The target was a gammaproteobacterial metalloregulator of the ArsR/SmtB family of transcription factors, whose members typically repress genes until they sense a metal. The site spanned several helices, a short loop and neighboring strands, and the binder was a nanobody.

Target sequence: MNQIDISPLALFKCLAQDTRLKTLLLLSEKGPLCVCDLTESLKLSQPKISRHLADLRACQLVTDERRGKWVYYHLNPALPHWVTSVLNTTLNNNSEYLGEALSQLCCATTCD

Starting nanobody: QVQLQESGGGLVQAGGSLRLSCAASGRTFSKYNMGWFRQAPGKEREFVTAIAAYNGFTNYADSVKGRFTISRDNAKNTAYLQMNSLKPEDTAVYYCAGNSGWILYNSEFIDYWGQGTQVTVSS

Computed backbone of the complex, before any changes:
């Protein structure tokens, strides 16, 4: 699989927004999630979450896939190793940043 | 502190099936994303499949999609890999992986590895 070519500046410009960063870190931790999971986790309206997901798609950081009735968003499988390493390192060393979002997600039902 | 032990490997003819099991020790199995990787002689370890702890979402490498199925049984602390329509190119040591984060094809960030089980597919 060919990896996408994203510059460091492009990556960090895309990550420089609280909701986009939290969304990527949630996907790094939990795997693919639906919009309803993200609205519950981040306590933002569905239109806001959908707008941020569109921005992440435009940055090539996420892709989406339909499974049954639901659309799941996941990290782009074509991301180069250095990008996934940035995300994983950030997640592993900044647990407090995502803590509230993770607690709100673990109590939510799956998309249905 | 999780220990993973694979079983179910062996020799099978092309077109055959095998089911691998990965038994986990520890009380937090349900929190881990689980996956399978494989390594053929002289090649790097490669991603085969993963299953998410949160919602059961599964992902497969293109080379196995439609032939392999991952599942998990949290009550038995076990993950499974059902391998159907096996091909000689599936010959490899298969490793179970457990990870607190999502399992991508990048093996650098895997928390726990099993010891591996050999699968040999003869033509």
């Amino acid at each position: 699989m060919n990896q996408i070519d994203i510059s460091p500046l492009a990556l960090f410009k895309c990550l420089a927004q609280d909701t986009r960063l939290k969304t990527l870190l949630l996907l790094s931790e939990k795997g693919p999630l639906c919009v309803c999971d993200l609205t519950e986790s981040l306590k933002l309206s569905q239109p806001k979450i959908s707008r941020h997901l569109a921005d992440l798609r435009a940055c090539q950081l996420v892709t989406d896939e339909r499974r049954g009735k639901w659309v799941y968003y996941h990290l782009n499988p074509a991301l180069p190793h250095w990008v996934t390493s940035v995300l994983n390192t950030t997640l592993n060393n900044n647990s407090e940043y995502l803590g509230e979002a993770l607690s709100q997600l673990c109590c939510a039902t799956t998309c249905d | 502190q999780v220990q993973l032990q694979e079983s179910g490997g062996g020799l099978v003819q092309a077109g055959g099936s095998l089911r691998l099991s990965c038994a986990a020790s520890g009380r937090t199995f349900s929190k881990y994303n689980m996956g399978w990787f494989r390594q053929a002689p002289g090649k790097e370890r490669e991603f085969v499949t993963a299953i998410a702890a949160y919602n059961g979402f599964t992902n497969y490498a293109d080379s196995v999609k439609g032939r392999f199925t991952i599942s998990r049984d949290n009550a038995k602390n076990t993950a499974y890999l059902q391998m159907n329509s096996l091909k000689p190119e599936d010959t490899a040591v298969y490793y179970c992986a457990g990870n607190s984060g999502w399992i991508l094809y990048n093996s650098e960030f895997i928390d726990y590895w099993g010891q591996g089980t050999q699968v040999t597919v003869s033509s």

All structures and binding effects here were estimated by modeling, and none was tested by experiment. Numbering runs sequentially along each chain rather than by an antibody scheme. Every edit was made in the nanobody, on the best design so far, called the template.

The first mutant combined N33->S, Y54->R and S100->W. N33 in CDR1 had hydrogen-bonded to the backbone of target E29, which S100 in CDR3 only grazed. Y54 in CDR2 had rested against target K30, L33, D37 and L105 and hydrogen-bonded to D37. The mutant underperformed badly in silico and had no reliable pose. Arginine may have suited the leucines poorly, but no single edit could be blamed.

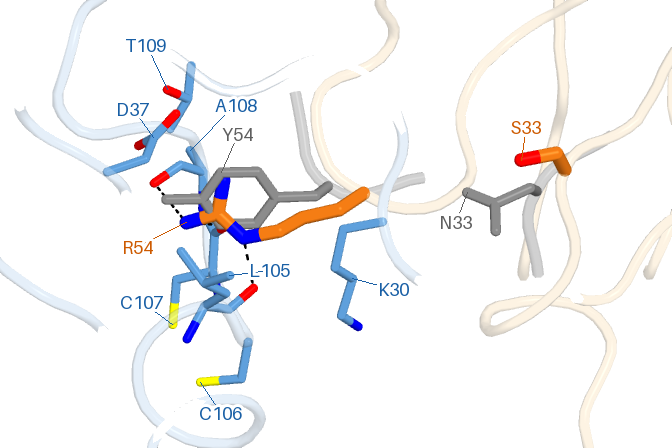
Y54->R and N33->S near target K30, D37 and L105, with old side chains gray, new ones orange and target residues blue. Dashes in these pictures mark polar contacts in a single prediction; some don't hold up in repeat predictions, and the text doesn't count them.

Next came Y54->V, N55->V and Y105->V. Besides the Y54 ring, these replaced N55, which hydrogen-bonded to the backbone of target P32, and CDR3's Y105, which leaned on target P77. A much weaker binder was expected, and no convincing complex emerged. Valine offers neither a broad ring nor a polar group, so several losses may have added up.

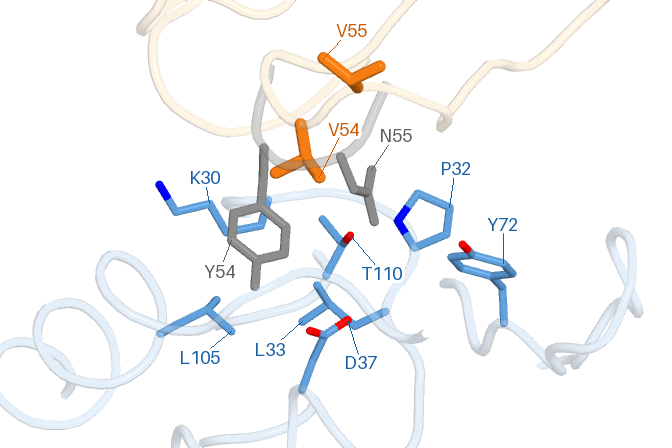
Y54->V and N55->V near target K30, P32 and L33, overlaid on the template's pose.

Y105->F alone removed just the hydroxyl from the ring touching target P77. This mutant fell far short of the template in silico, with no dependable placement. The contacts did not explain why, since the hydroxyl had no identified partner.

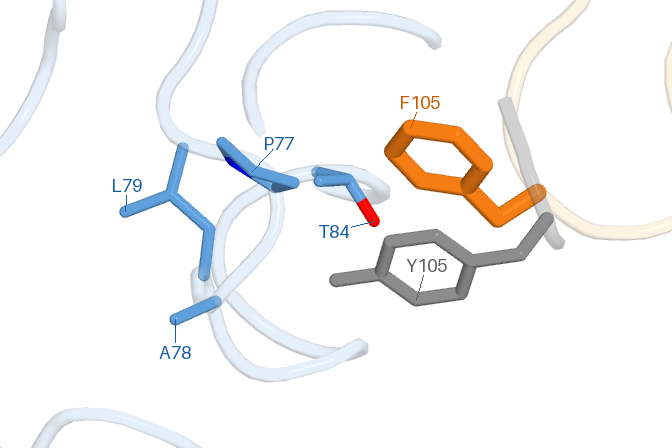
Y105->F beside target P77 and T84.

Another mutant carried F57->V, G101->H and Y105->L. F57 in CDR2 had lain against target P32, R67 and Y72, G101 in CDR3 had brushed target S28 and E29, and Y105 had met P77. Predicted binding was far weaker and the pose uncertain. Losing the rings or crowding the glycine's position could each have contributed.

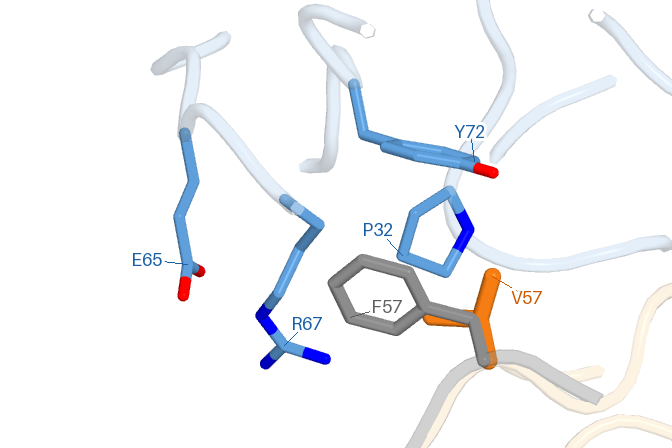
F57->V near target P32, R67 and Y72, overlaid on the template's pose.

Y54->F and G101->N removed the hydroxyl near target D37 and added a side chain near target S28 and E29. The pair outperformed the template in silico and replaced it. F54 kept target K30, L33 and L105 but let go of D37, while N101 touched target E29 and L91 and hydrogen-bonded to N88. Binder I103 gained packing against target S28, T84 and L87, although binder N33 lost its hydrogen bond. Better seating of CDR3 plausibly outweighed the losses, but the edits were not tested separately.

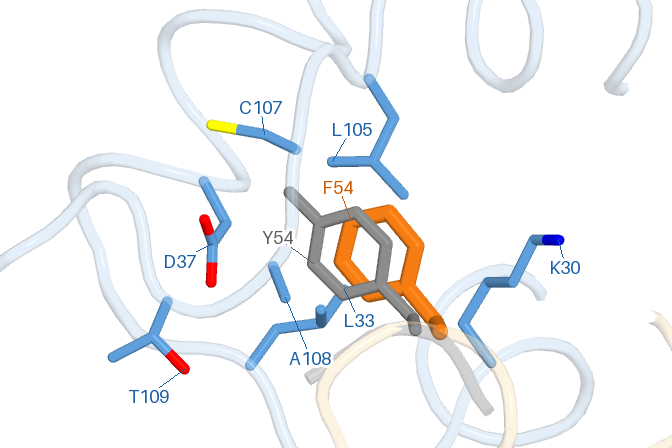
Y54->F beside target K30, L33, D37 and L105.

F54->I and N55->E then altered the ring on target K30, L33 and L105 and the amide bonded to target P32. The result was expected to be a far weaker binder and had no trustworthy pose. Glutamate cannot normally donate a hydrogen bond to a backbone carbonyl, which was one possible cause.

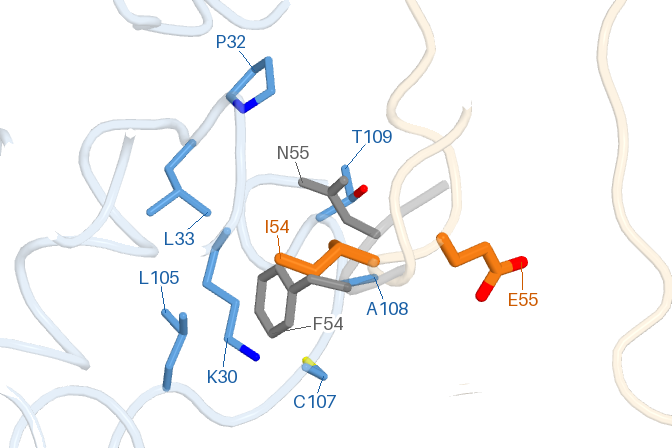
F54->I and N55->E near target K30, P32 and L33, overlaid on the template's pose.

F54->I was also tried alone, against the same target K30, L33 and L105. It underperformed by a wide margin in silico. Yet I54 touched those same residues, and binder F57 added a contact with target H74. The contacts therefore did not explain the drop, though a flat ring may cover this patch better than a branched chain.

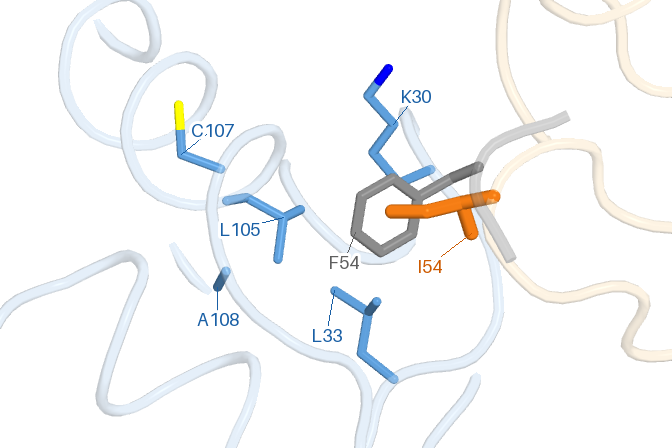
F54->I against target K30, L33 and L105.

W102->Y and I103->F changed the middle of CDR3. W102 had paired backbone to backbone with target S28 and E29 and packed against G31 and P32, while I103 had touched target S28, T84, L87 and N88. This mutant was expected to be a weaker binder. The pose shifted: F103 took over the backbone pairing, Y102 moved to target N88, and binder N101 lost its contacts. The loop had apparently slipped by a residue, and new hydrogen bonds from binder N33 and Y105 did not make up for it.

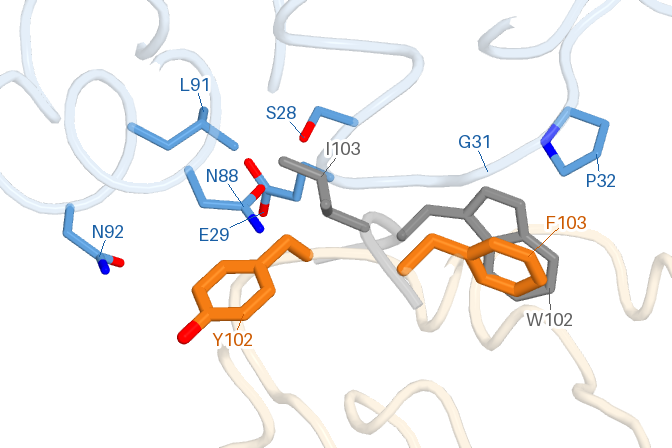
I103->F and W102->Y near target S28, E29 and N88, with the old binder overlaid on the new pose.

N55->Y put a large ring in place of the amide bonded to the backbone of target P32. In silico it underperformed severely, without a credible pose. The spot probably needed a compact hydrogen-bond donor.

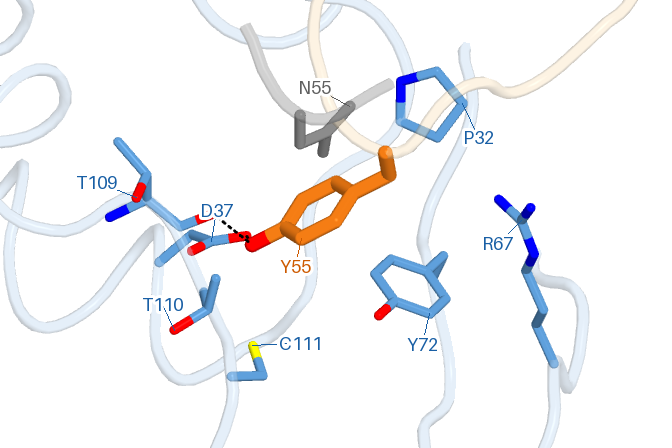
N55->Y near target P32, R67 and Y72.

L104->N replaced a CDR3 leucine that had no persistent target contact in the template. The mutant was expected to be a stronger binder and became the template. N104 itself only skimmed target T84, but hydrogen bonds appeared from binder N33 to target E29, binder N101 to target N92, and binder E108 to target S85. Binder I103 lost its packing on target S28, T84 and L87. The benefit seemed indirect, perhaps because a polar residue let the loop settle differently.

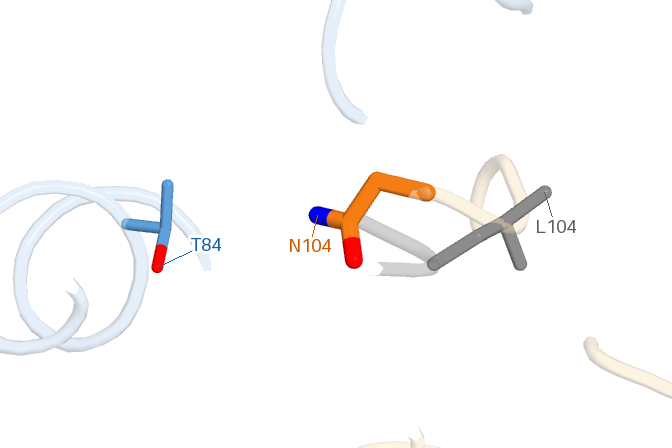
L104->N beside target T84.

N33->K, F57->L and Y105->A changed the residues contacting target E29, the patch of P32, R67 and Y72, and P77, respectively. Modeled binding was much weaker, with no settled pose. The smaller side chains may have given up too much packing, though the lysine could also have been responsible.

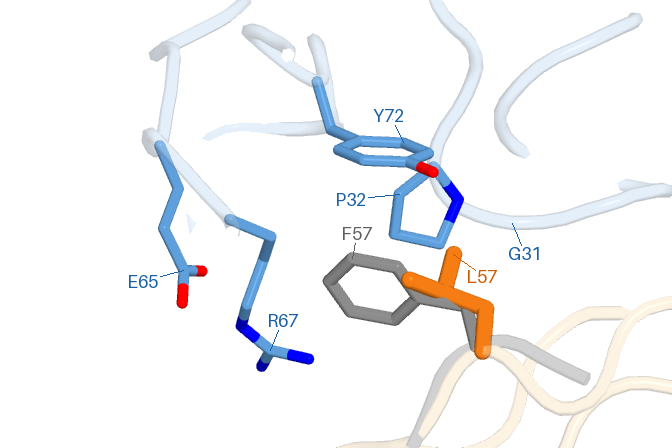
F57->L near target P32, R67 and Y72, overlaid on the template's pose.

N55->L, F57->I and N101->E came together. N55 had bonded to target P32, F57 had packed beside it, and N101 had touched target E29 and bonded to N88 and N92. The mutant greatly underperformed in silico and could not be placed reliably. Besides the losses in CDR2, the new glutamate may have been repelled by target E29.

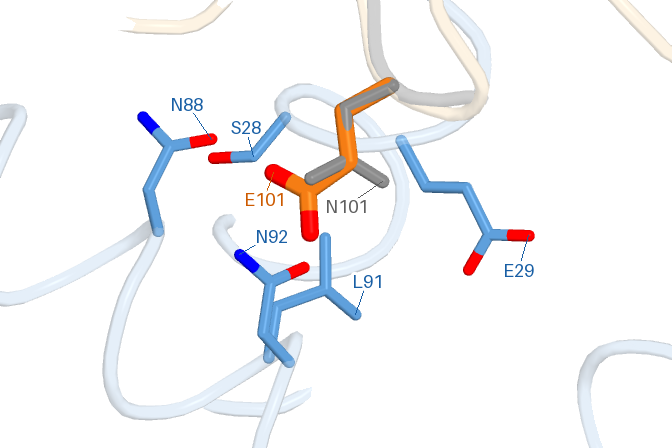
N101->E near target E29, N88 and N92, overlaid on the template's pose.

F54->G removed the whole side chain from target K30, L33 and L105. A far weaker binder was expected, and the pose was unresolved. Together with the isoleucine result, this suggested that the patch needed an aromatic ring.

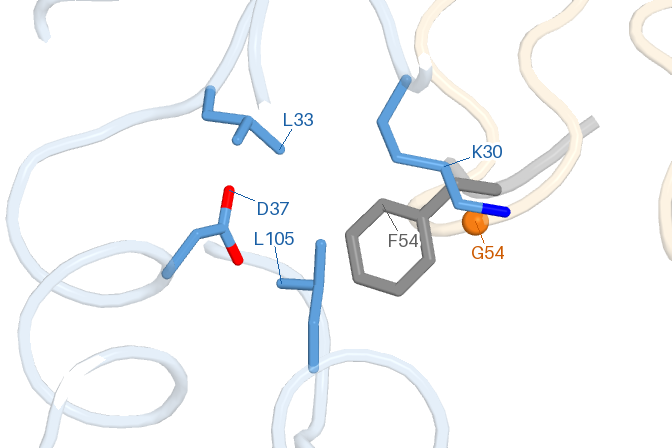
F54->G near target K30, L33 and L105.

S100->R and E108->D lengthened a residue that grazed target E29 and shortened one bonded to target S85. The mutant was about level with the template in silico and was not kept. R100 still only grazed E29, and D108 had no lasting contact, presumably for lack of reach. Binder Y105 and N106 also stopped packing on target P77 and H81, so these contacts appeared dispensable here.

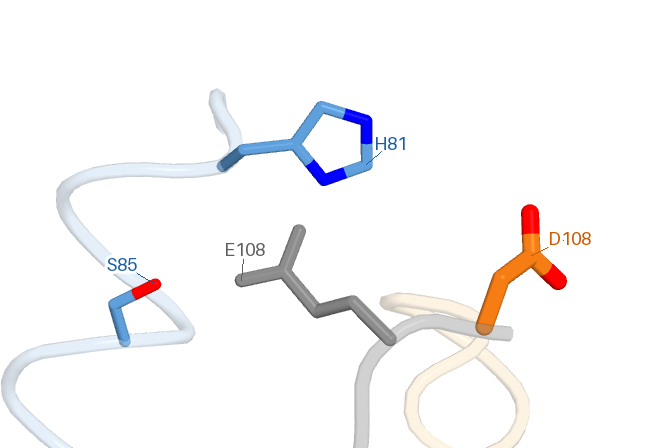
E108->D near target H81 and S85.

N55->D and F109->Y changed the amide bonded to target P32 and a CDR3 ring resting on target S85 and N88. The pair was expected to bind far more weakly and gave no reliable complex. Aspartate matches asparagine's size but lacks its donor group, a reason consistent with the other replacements at 55, although the added hydroxyl at 109 could not be excluded.

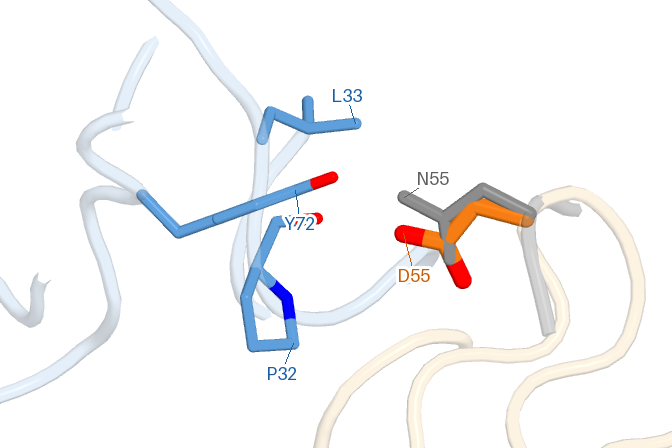
N55->D near target P32, L33 and Y72, overlaid on the template's pose.

S100->R, Y105->F and F109->H edited residues near target E29, P77, and S85 and N88, respectively. This mutant outperformed the template in silico and took its place. R100 remained marginal, and neither F105 nor H109 held a steady contact. Binder N106 and E108 lost their packing on target H81 and bond to S85. However, binder W102 gained packing on target K30, and binder I103 packed and paired its backbone with target S28. The edits may jointly have seated the middle of CDR3 more closely. Y105->F had been very costly alone in the starting design, so its effect evidently depended on context.

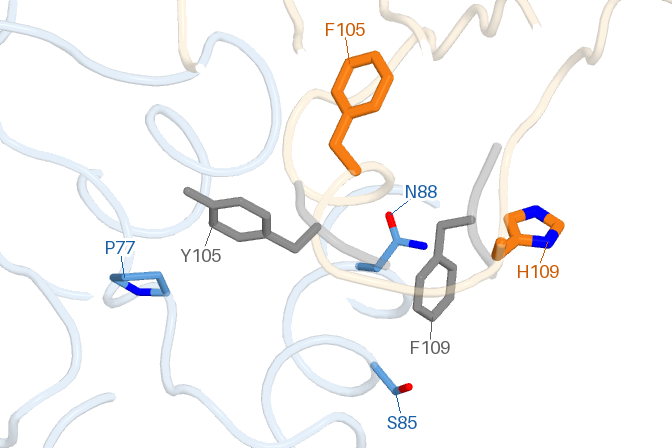
F109->H and Y105->F near target P77, S85 and N88.

T58->Q changed a CDR2 residue whose backbone hydrogen-bonded to target R67. Predicted binding was essentially unchanged, and the template stayed. Q58 kept the bond, probably because a backbone interaction depends little on the side chain.

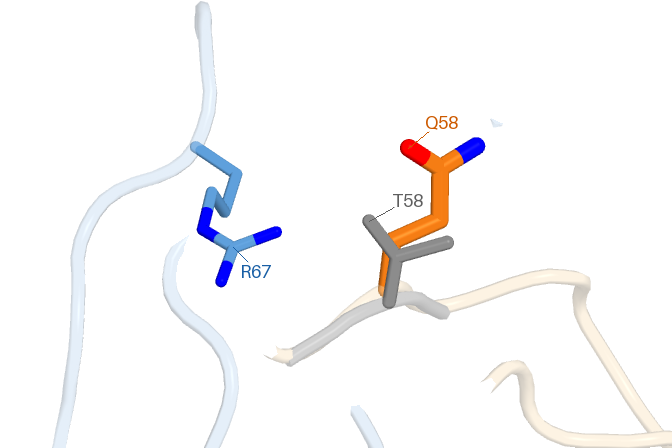
T58->Q beside target R67.

The best design carried Y54->F, S100->R, G101->N, L104->N, Y105->F and F109->H. It had a confidently modeled interface and was expected to be a much stronger binder than the starting nanobody.

Final nanobody: QVQLQESGGGLVQAGGSLRLSCAASGRTFSKYNMGWFRQAPGKEREFVTAIAAFNGFTNYADSVKGRFTISRDNAKNTAYLQMNSLKPEDTAVYYCAGNRNWINFNSEHIDYWGQGTQVTVSS

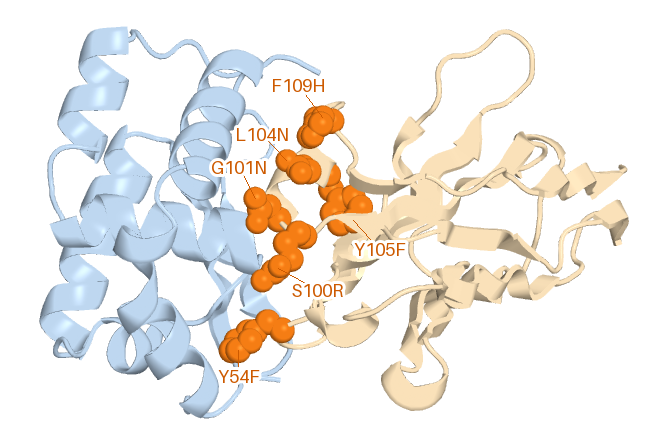
The final complex, with the target pale blue, the binder pale orange and side chains that differ from the start as orange spheres.

In CDR2, the predictions favored an aromatic ring at 54 against target K30, L33 and L105, and asparagine at 55 bonded to the backbone of target P32. They also favored keeping F57 on target P32, R67 and Y72, though it was only replaced alongside other edits. Position 58 bonded to target R67 through its backbone and accepted threonine or glutamine.

In CDR3, the predictions favored W102 and I103 pairing backbones with the target's S28 and E29 stretch, with the tryptophan covering target K30, G31 and P32 and the isoleucine meeting target L75, T84 and L87. Small neutral amides suited 101 and 104, which both bonded to target N88 in the final model, with N101 also reaching target N92. Contacts with target D37, P77, H81 and S85 could be given up. The changes to avoid were losing the ring at 54, replacing N55, and exchanging W102 and I103 together for tyrosine and phenylalanine.